# Side chains at the interface of a minibinder and a sulfhydryl oxidase

The target, a sulfhydryl oxidase from Ascovirus: MFLKANNSFKKNYNGPEWWGPHYWYFLHWHADLNVSHGDARSRNEVAWLLRNVHSVLPCASCAHEAYTYSSSHRVQFPHVVHNPELNVIYWRDMHNAVNRRLGKPIVVIAPVRRDYSFATWWSHCSVVVTACCEDFGSRSDSLDTCLTFIDIVLDSYRMMVDVNLSESVAVIEAKRNLFTNIRTNGRLRAMRKFCADIFDIVQHAASS

The starting minibinder, 66 residues long: MRLSKEERKKERKKLEKELQELYDKMMELKDKDDDESKNEKSKLQQEYYKISVKLMKVNKQDKEDE

Modelled complex:
Amino acid sequence: MFLKANNSFKKNYNGPEWWGPHYWYFLHWHADLNVSHGDARSRNEVAWLLRNVHSVLPCASCAHEAYTYSSSHRVQFPHVVHNPELNVIYWRDMHNAVNRRLGKPIVVIAPVRRDYSFATWWSHCSVVVTACCEDFGSRSDSLDTCLTFIDIVLDSYRMMVDVNLSESVAVIEAKRNLFTNIRTNGRLRAMRKFCADIFDIVQHAASS
Amino acid sequence: MRLSKEERKKERKKLEKELQELYDKMMELKDKDDDESKNEKSKLQQEYYKISVKLMKVNKQDKEDE
Repeated sequence: MFLKANNSFKKNYNGPEWWGPHYWYFLHWHADLNVSHGDARSRNEVAWLLRNVHSVLPCASCAHEAYTYSSSHRVQFPHVVHNPELNVIYWRDMHNAVNRRLGKPIVVIAPVRRDYSFATWWSHCSVVVTACCEDFGSRSDSLDTCLTFIDIVLDSYRMMVDVNLSESVAVIEAKRNLFTNIRTNGRLRAMRKFCADIFDIVQHAASS
Repeated sequence: MRLSKEERKKERKKLEKELQELYDKMMELKDKDDDESKNEKSKLQQEYYKISVKLMKVNKQDKEDE
């Protein structure tokens, strides 16, 4: 469930009303960056998000709604990948379609998503990383889509400030430690440690 | 083992029906917060992701054939 212009809500909401607005913010943000700062790598990320974002939503019913939308629009994907303005429209239309199906108010997308400050980016992406890691820590299926999605989230930092976190030694090492920690400490605890490591890496990069 | 185009179409339809049934069950429980309902939601969600992975593999083969 992806709605809410108001992110101030009850602490016991680790459900879609808590993380949903931040996932939508990231998706719209990534699309906007592709208009102004897009390259071949970010277009590959668009292609992945179009096909796979449902797999990283921390709510299976939300994932189903996203899949249903993506499946019915699959023939458009080559055009969306190659036309950044169409990519912006795709996520707006998907966002409103999800709200309409859930009987929720249509979200009027605010016209300005051009604050590319680290603080704004991280205030949303930190929630996205946390929600994704917590969800995959409680699942038993492969981590591949989670790790790919987190790479894409981190690569939006590169699109803003030209620093590649997703391929950094620190991120590569955090992934290696994740798999070791799964064996010794269990998957959920290992995913939480991995999330903390990503937080440290991002904050260190920002202070440099 | 690679499925033929017809086998993939049939398998996709089967898997999508299973996912829809799981979705419908989850929606029946969406506003219930008792422990039994929370446990059932968790089980349905795990099954959903299990089936979703199978569907992703079928769709990947479809893309490769085009």

The site centres on a mostly helical stretch of the target from R51 to Y67, together with a loop from S138 to D141. Binder helix 1 lies along target A60, S61, H64, E65 and Y67. Helix 2 shares part of that surface and also reaches the loop and target R51.

All structures and binding effects here are predicted by computation, not measured. Each candidate is made from, and compared with, the best design so far, called the reference. Mutations are always in the binder, and target residues are marked as such.

## Around target A60 and H64

Problem: How does the starting design respond to L to F at position 19 and Q to I at position 45?

Solution: It ranks far lower, so neither mutation is kept. L19 only grazes target H64, while Q45 rests against target C59 and A60 and hydrogen-bonds to the latter's backbone. Isoleucine's side chain cannot make that bond, a possible cause, but the candidate has no reliable placement and the mutations cannot be judged separately.

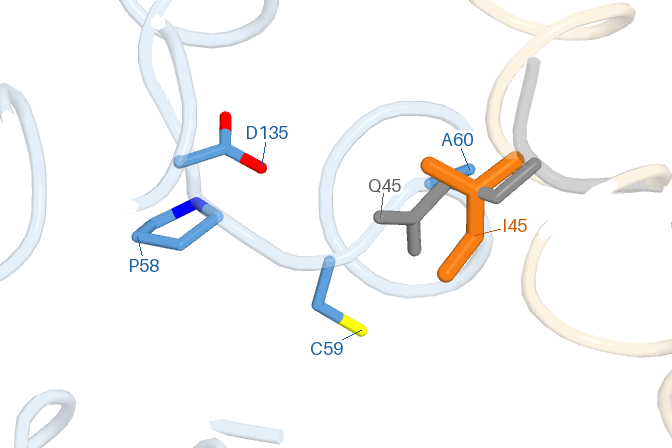
Q to I at position 45, overlaid on the reference pose near target C59 and A60, with the old side chain gray, the new one orange and target residues blue. Each close-up shows one of several predicted models, with close polar atoms joined by dashes; a bond that most other predictions lack is treated as absent in the text.

Problem: What follows from Y to W at position 23 and N to D at position 59?

Solution: A large predicted loss leaves the reference unchanged. Y23 lies against target S61, H64 and E65 and hydrogen-bonds to the last, whereas N59 hardly reaches target Y67. The new arrangement is uncertain; either the larger ring or the added charge might fit poorly.

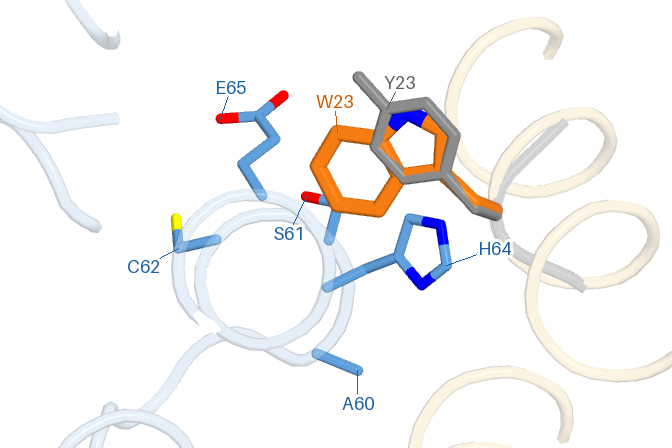
Y to W at position 23, overlaid on the reference pose beside target S61, H64 and E65.

Problem: How does Y to W at position 49 fare on its own?

Solution: This candidate ranks far higher and becomes the reference. Y49 hydrogen-bonds to the backbone of target L57, C59 and A60 and touches target A60 and R139. W49 gives up those bonds, retains the packing and extends it to target S55 and A63. The broader ring appears to cover this patch well enough to outweigh the lost bonds.

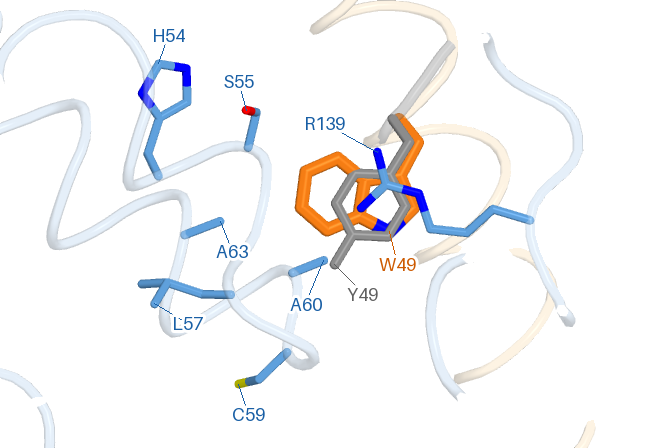
Y to W at position 49, among target S55, A60, A63 and R139.

## Along binder helix 2

Problem: With W49 in place, what do S to Q at position 52 and N to L at position 59 do?

Solution: They are predicted to strengthen binding, and both carry forward. Where the old side chains make only glancing contact, Q52 settles against target H54 and L59 against target Y67. The unchanged M56 also gains contact with target N52. Glutamine's reach and leucine's nonpolar surface could each help, but their shares are unknown.

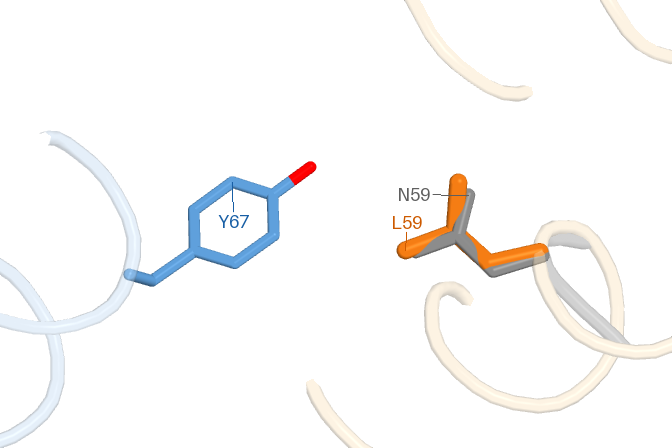
N to L at position 59, next to target Y67.

Problem: Where does a candidate with Y to S at position 48 and W to E at position 49 rank?

Solution: It ranks far below the reference and is set aside. Y48 contacts target A60 and H64, hydrogen-bonding to the histidine, while W49 covers the neighbouring patch. No dependable complex emerges, plausibly because a small polar residue and an acid cannot replace so much aromatic surface.

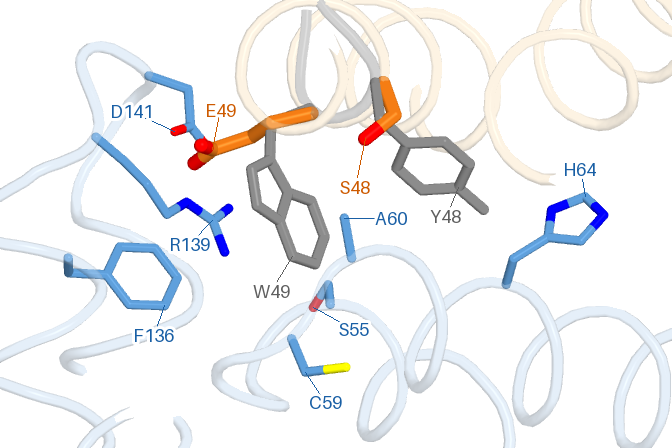
Y to S at position 48 and W to E at position 49, overlaid on the reference pose near target A60, H64 and R139.

Problem: What about Y to F at position 48 together with W to F at position 49?

Solution: The result is expected to be a much weaker binder, and the reference stands. Phenylalanine lacks the hydroxyl that Y48 can offer target H64, and it is smaller than W49. The candidate's contacts are unresolved, but aromatic character alone seems insufficient for at least one of these positions.

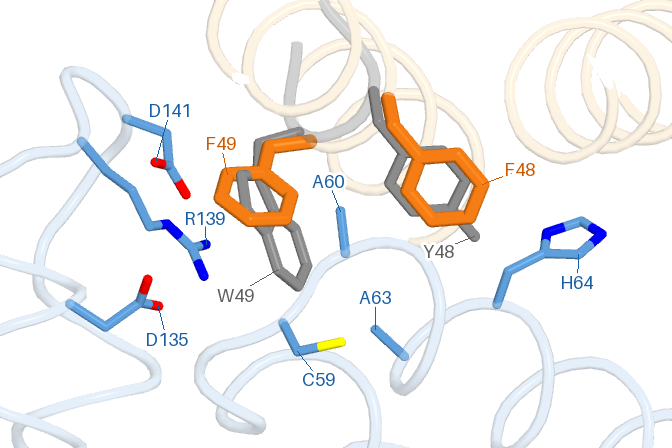
Y to F at position 48 and W to F at position 49, overlaid on the reference pose near target A60, A63, H64 and R139.

Problem: How do W to E at position 49 and Q to D at position 52 affect the design?

Solution: They bring a large predicted loss and are dropped. The mutations replace the ring lying against target A60 and R139 and the glutamine touching target H54, and the binder can no longer be placed reliably. Losing tryptophan is a plausible cause, though this pairing cannot reveal what D52 does alone.

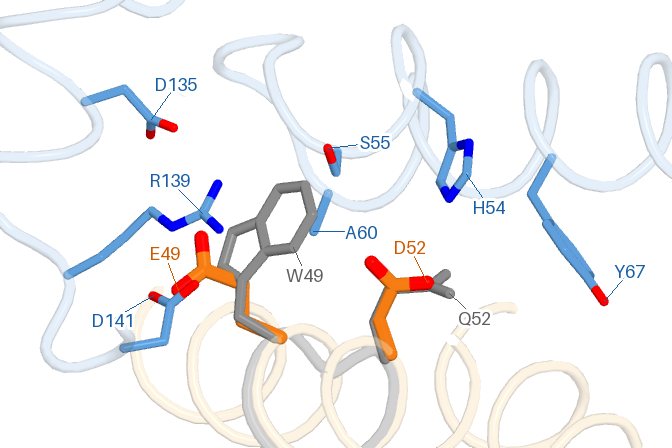
W to E at position 49 and Q to D at position 52, overlaid on the reference pose near target H54, S55, A60 and R139.

## Both helices at the centre of the site

Problem: What is the effect of Q to H at position 20?

Solution: The ranking is essentially unchanged, so Q20 stays. Both side chains hydrogen-bond to target H64 from helix 1, which suggests that either polar group can fill this role.

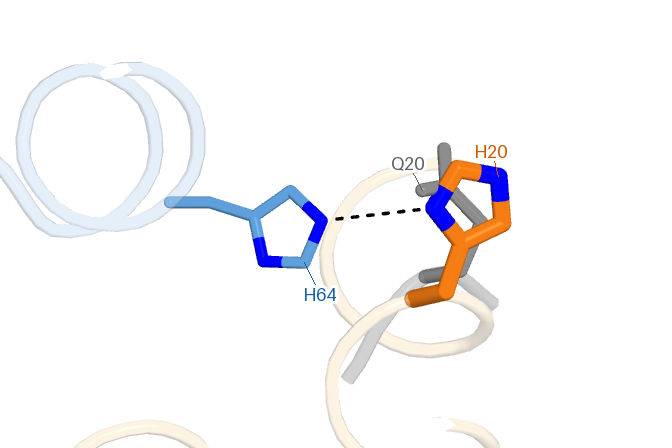
Q to H at position 20, beside target H64.

Problem: How does a candidate carrying Q to Y at position 45 and V to H at position 53 compare?

Solution: It ranks far lower and is not retained. In the reference, Q45 bonds to the backbone of target A60, and V53 sits against target D141. Both replacements are bulkier and might crowd the interface, but there is no trustworthy model of the complex to confirm this.

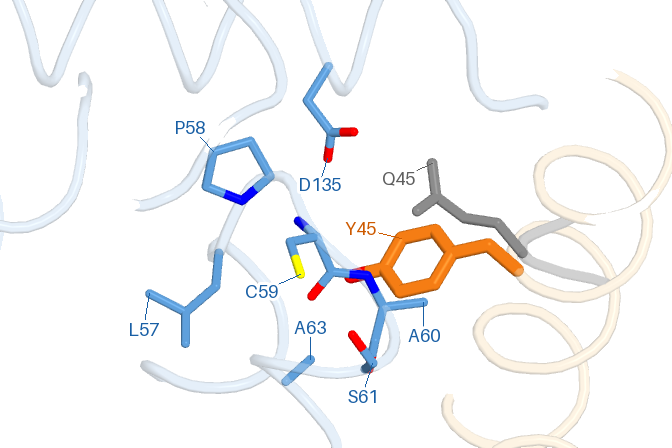
Q to Y at position 45, overlaid on the reference pose near target C59, A60 and S61.

Problem: What happens with Y to S at position 23 alone?

Solution: The mutation is predicted to weaken binding greatly, so Y23 remains. Serine still touches target H64 but loses the contacts with target S61 and E65, including the hydrogen bond to the glutamate. Tyrosine probably matters because its ring spans the helix surface while carrying a hydroxyl farther than serine can.

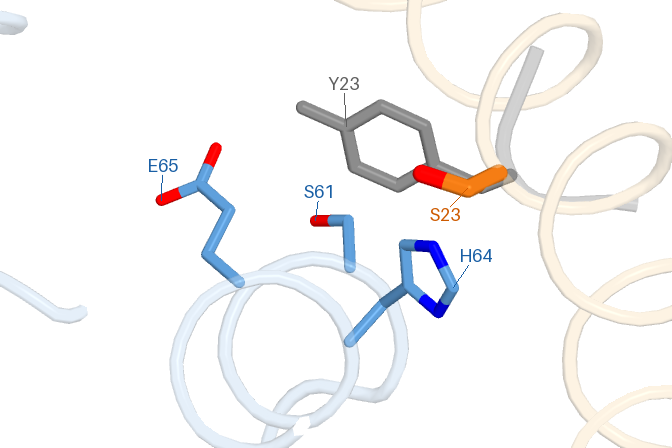
Y to S at position 23, facing target S61, H64 and E65.

Problem: What comes of Y to M at position 48 and L to F at position 55?

Solution: The predicted loss is large, and neither is adopted. Methionine cannot reproduce Y48's flat ring and hydroxyl beside target H64, and phenylalanine may fit differently where L55 meets target Y67. With the binder's position uncertain, either could be responsible.

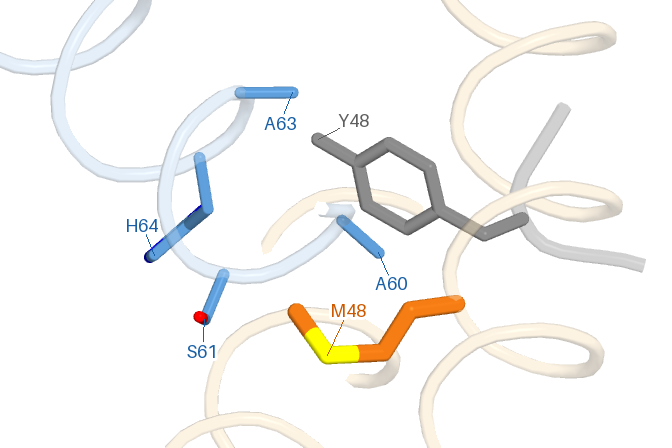
Y to M at position 48, near target A60 and H64.

Problem: On helix 1, how do L to Y at position 19 and M to Y at position 26 fare?

Solution: Together they rank far lower, leaving the reference as it is. L19 just brushes target H64, and flexible M26 fits against target A60 and S61. Rigid tyrosine rings may be hard to accommodate here, although no clear binding arrangement is available to show it.

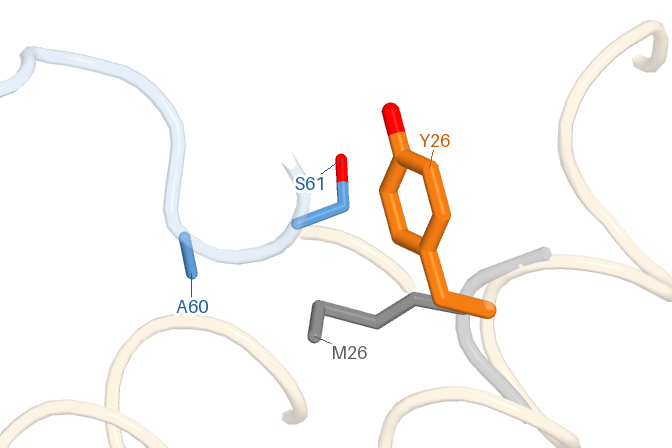
M to Y at position 26, overlaid on the reference pose beside target A60 and S61.

## Target H54, Y67 and the flanking loop

Problem: What do L to S at position 55 and M to Y at position 56 produce?

Solution: They give a candidate expected to bind much more weakly, which is discarded. L55 leans on target Y67, and M56 on target N52 and H54. Serine removes nonpolar surface while tyrosine adds rigid bulk; both are possible explanations, since the new contacts cannot be assigned with confidence.

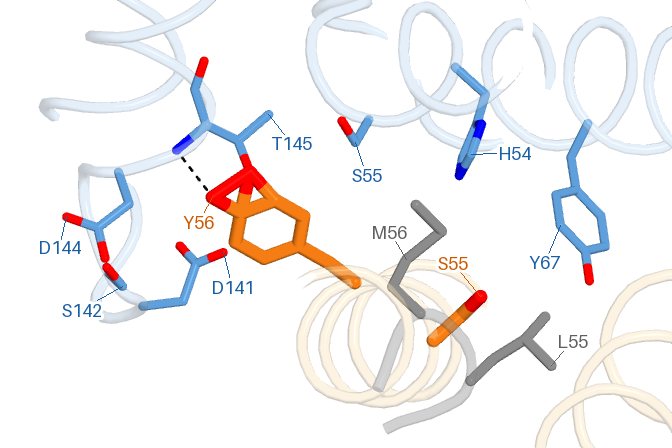
L to S at position 55 and M to Y at position 56, near target H54, S55 and Y67.

Problem: How does Q to D at position 52 fare alongside K to E at position 63?

Solution: The pair yields a predicted gain and defines the new reference. Q52 simply rests against target H54, whereas D52 hydrogen-bonds to target H54 and S55. K63 holds a positive charge near target R51, while E63 keeps the contact and forms a salt bridge. Both changes make chemical sense, though neither is isolated. The earlier loss involving D52 now looks more attributable to E49.

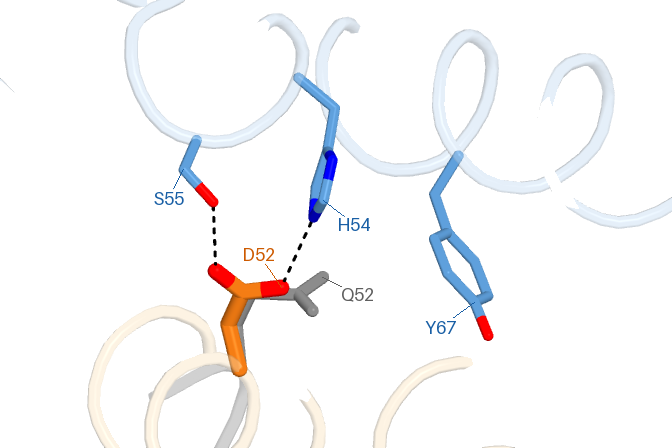
Q to D at position 52, beside target H54 and S55.

Problem: What results from Q to K at position 46 and W to E at position 49?

Solution: This candidate ranks far lower, and the reference holds. Q46 hydrogen-bonds to the backbone of target S138, next to where W49 meets target R139; their replacements cannot be located reliably. Every candidate with E49 suffers a large predicted loss, which implicates that mutation, although it always has a companion.

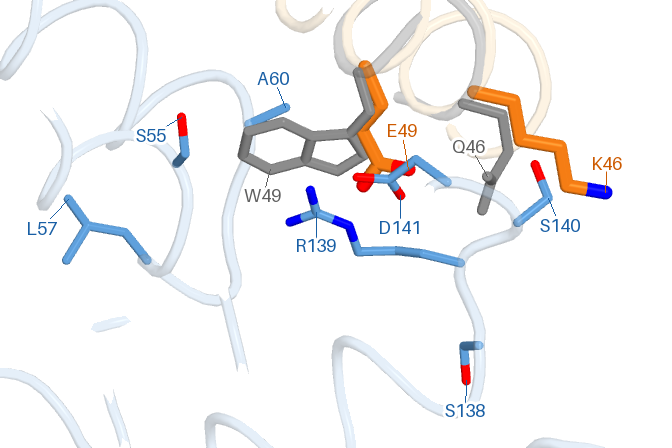
Q to K at position 46 and W to E at position 49, overlaid on the reference pose near target A60, S138 and R139.

Problem: How does the reference respond to E to N at position 16 and D to V at position 52?

Solution: Binding is predicted to weaken sharply, so both are rejected. N16 preserves the hydrogen bond to target Y67 but not E16's packing against it. V52 only skims target H54 and S55, without D52's hydrogen bonds. Elsewhere, Q20 loses its packing against target H64, as does L59 against target Y67. L19 gains contact with that tyrosine and Y48 bonds to the backbone of target H64, apparently without making up the difference.

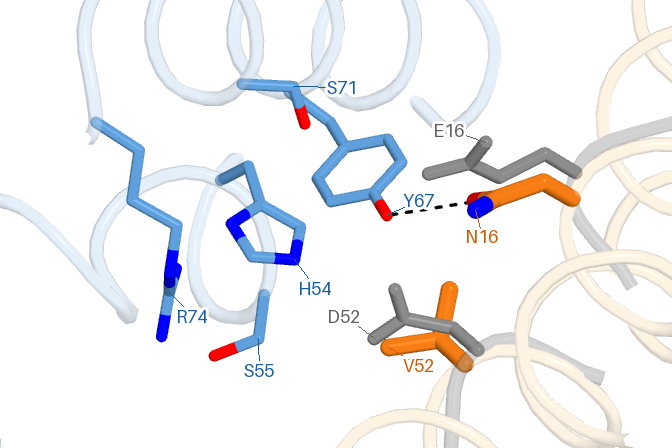
E to N at position 16 and D to V at position 52, with target H54, S55 and Y67.

## The whole interface

The best design overall carries W49, D52, L59 and E63, ranks far higher than the start and has a confidently predicted interface: MRLSKEERKKERKKLEKELQELYDKMMELKDKDDDESKNEKSKLQQEYWKIDVKLMKVLKQDEEDE

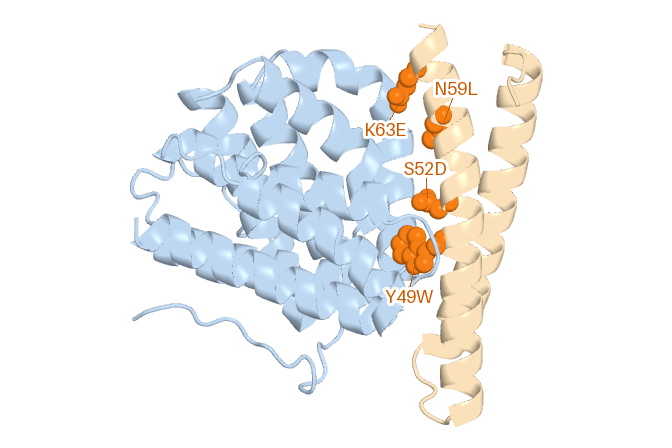
The final complex, with the target pale blue, the binder pale orange and side chains that differ from the start as orange spheres.

At the centre, the predictions favor tryptophan at position 49, against target S55, A60, A63 and R139, and tyrosine at position 23, across target S61, H64 and E65. Single mutations support both choices. Position 20 accepts glutamine or histidine as a hydrogen-bond partner for target H64.

The other preferences rest on paired mutations and are less certain. They include Y48 against target H64, Q45 and Q46 bonding to the target backbone, D52 bonding to target H54 and S55, and E63 opposite target R51. Nonpolar, nonaromatic side chains at positions 26, 53, 55, 56 and 59 supply the surrounding packing, with E16 joining L55 and L59 at target Y67.

The predictions favor avoiding smaller or charged replacements for the central aromatics, and they disfavor the tested pairs that add rings at positions 19, 26, 45, 53, 55 or 56. Size and charge appear to help only where the target offers a match: a broad ring at position 49, and acids at positions 52 and 63.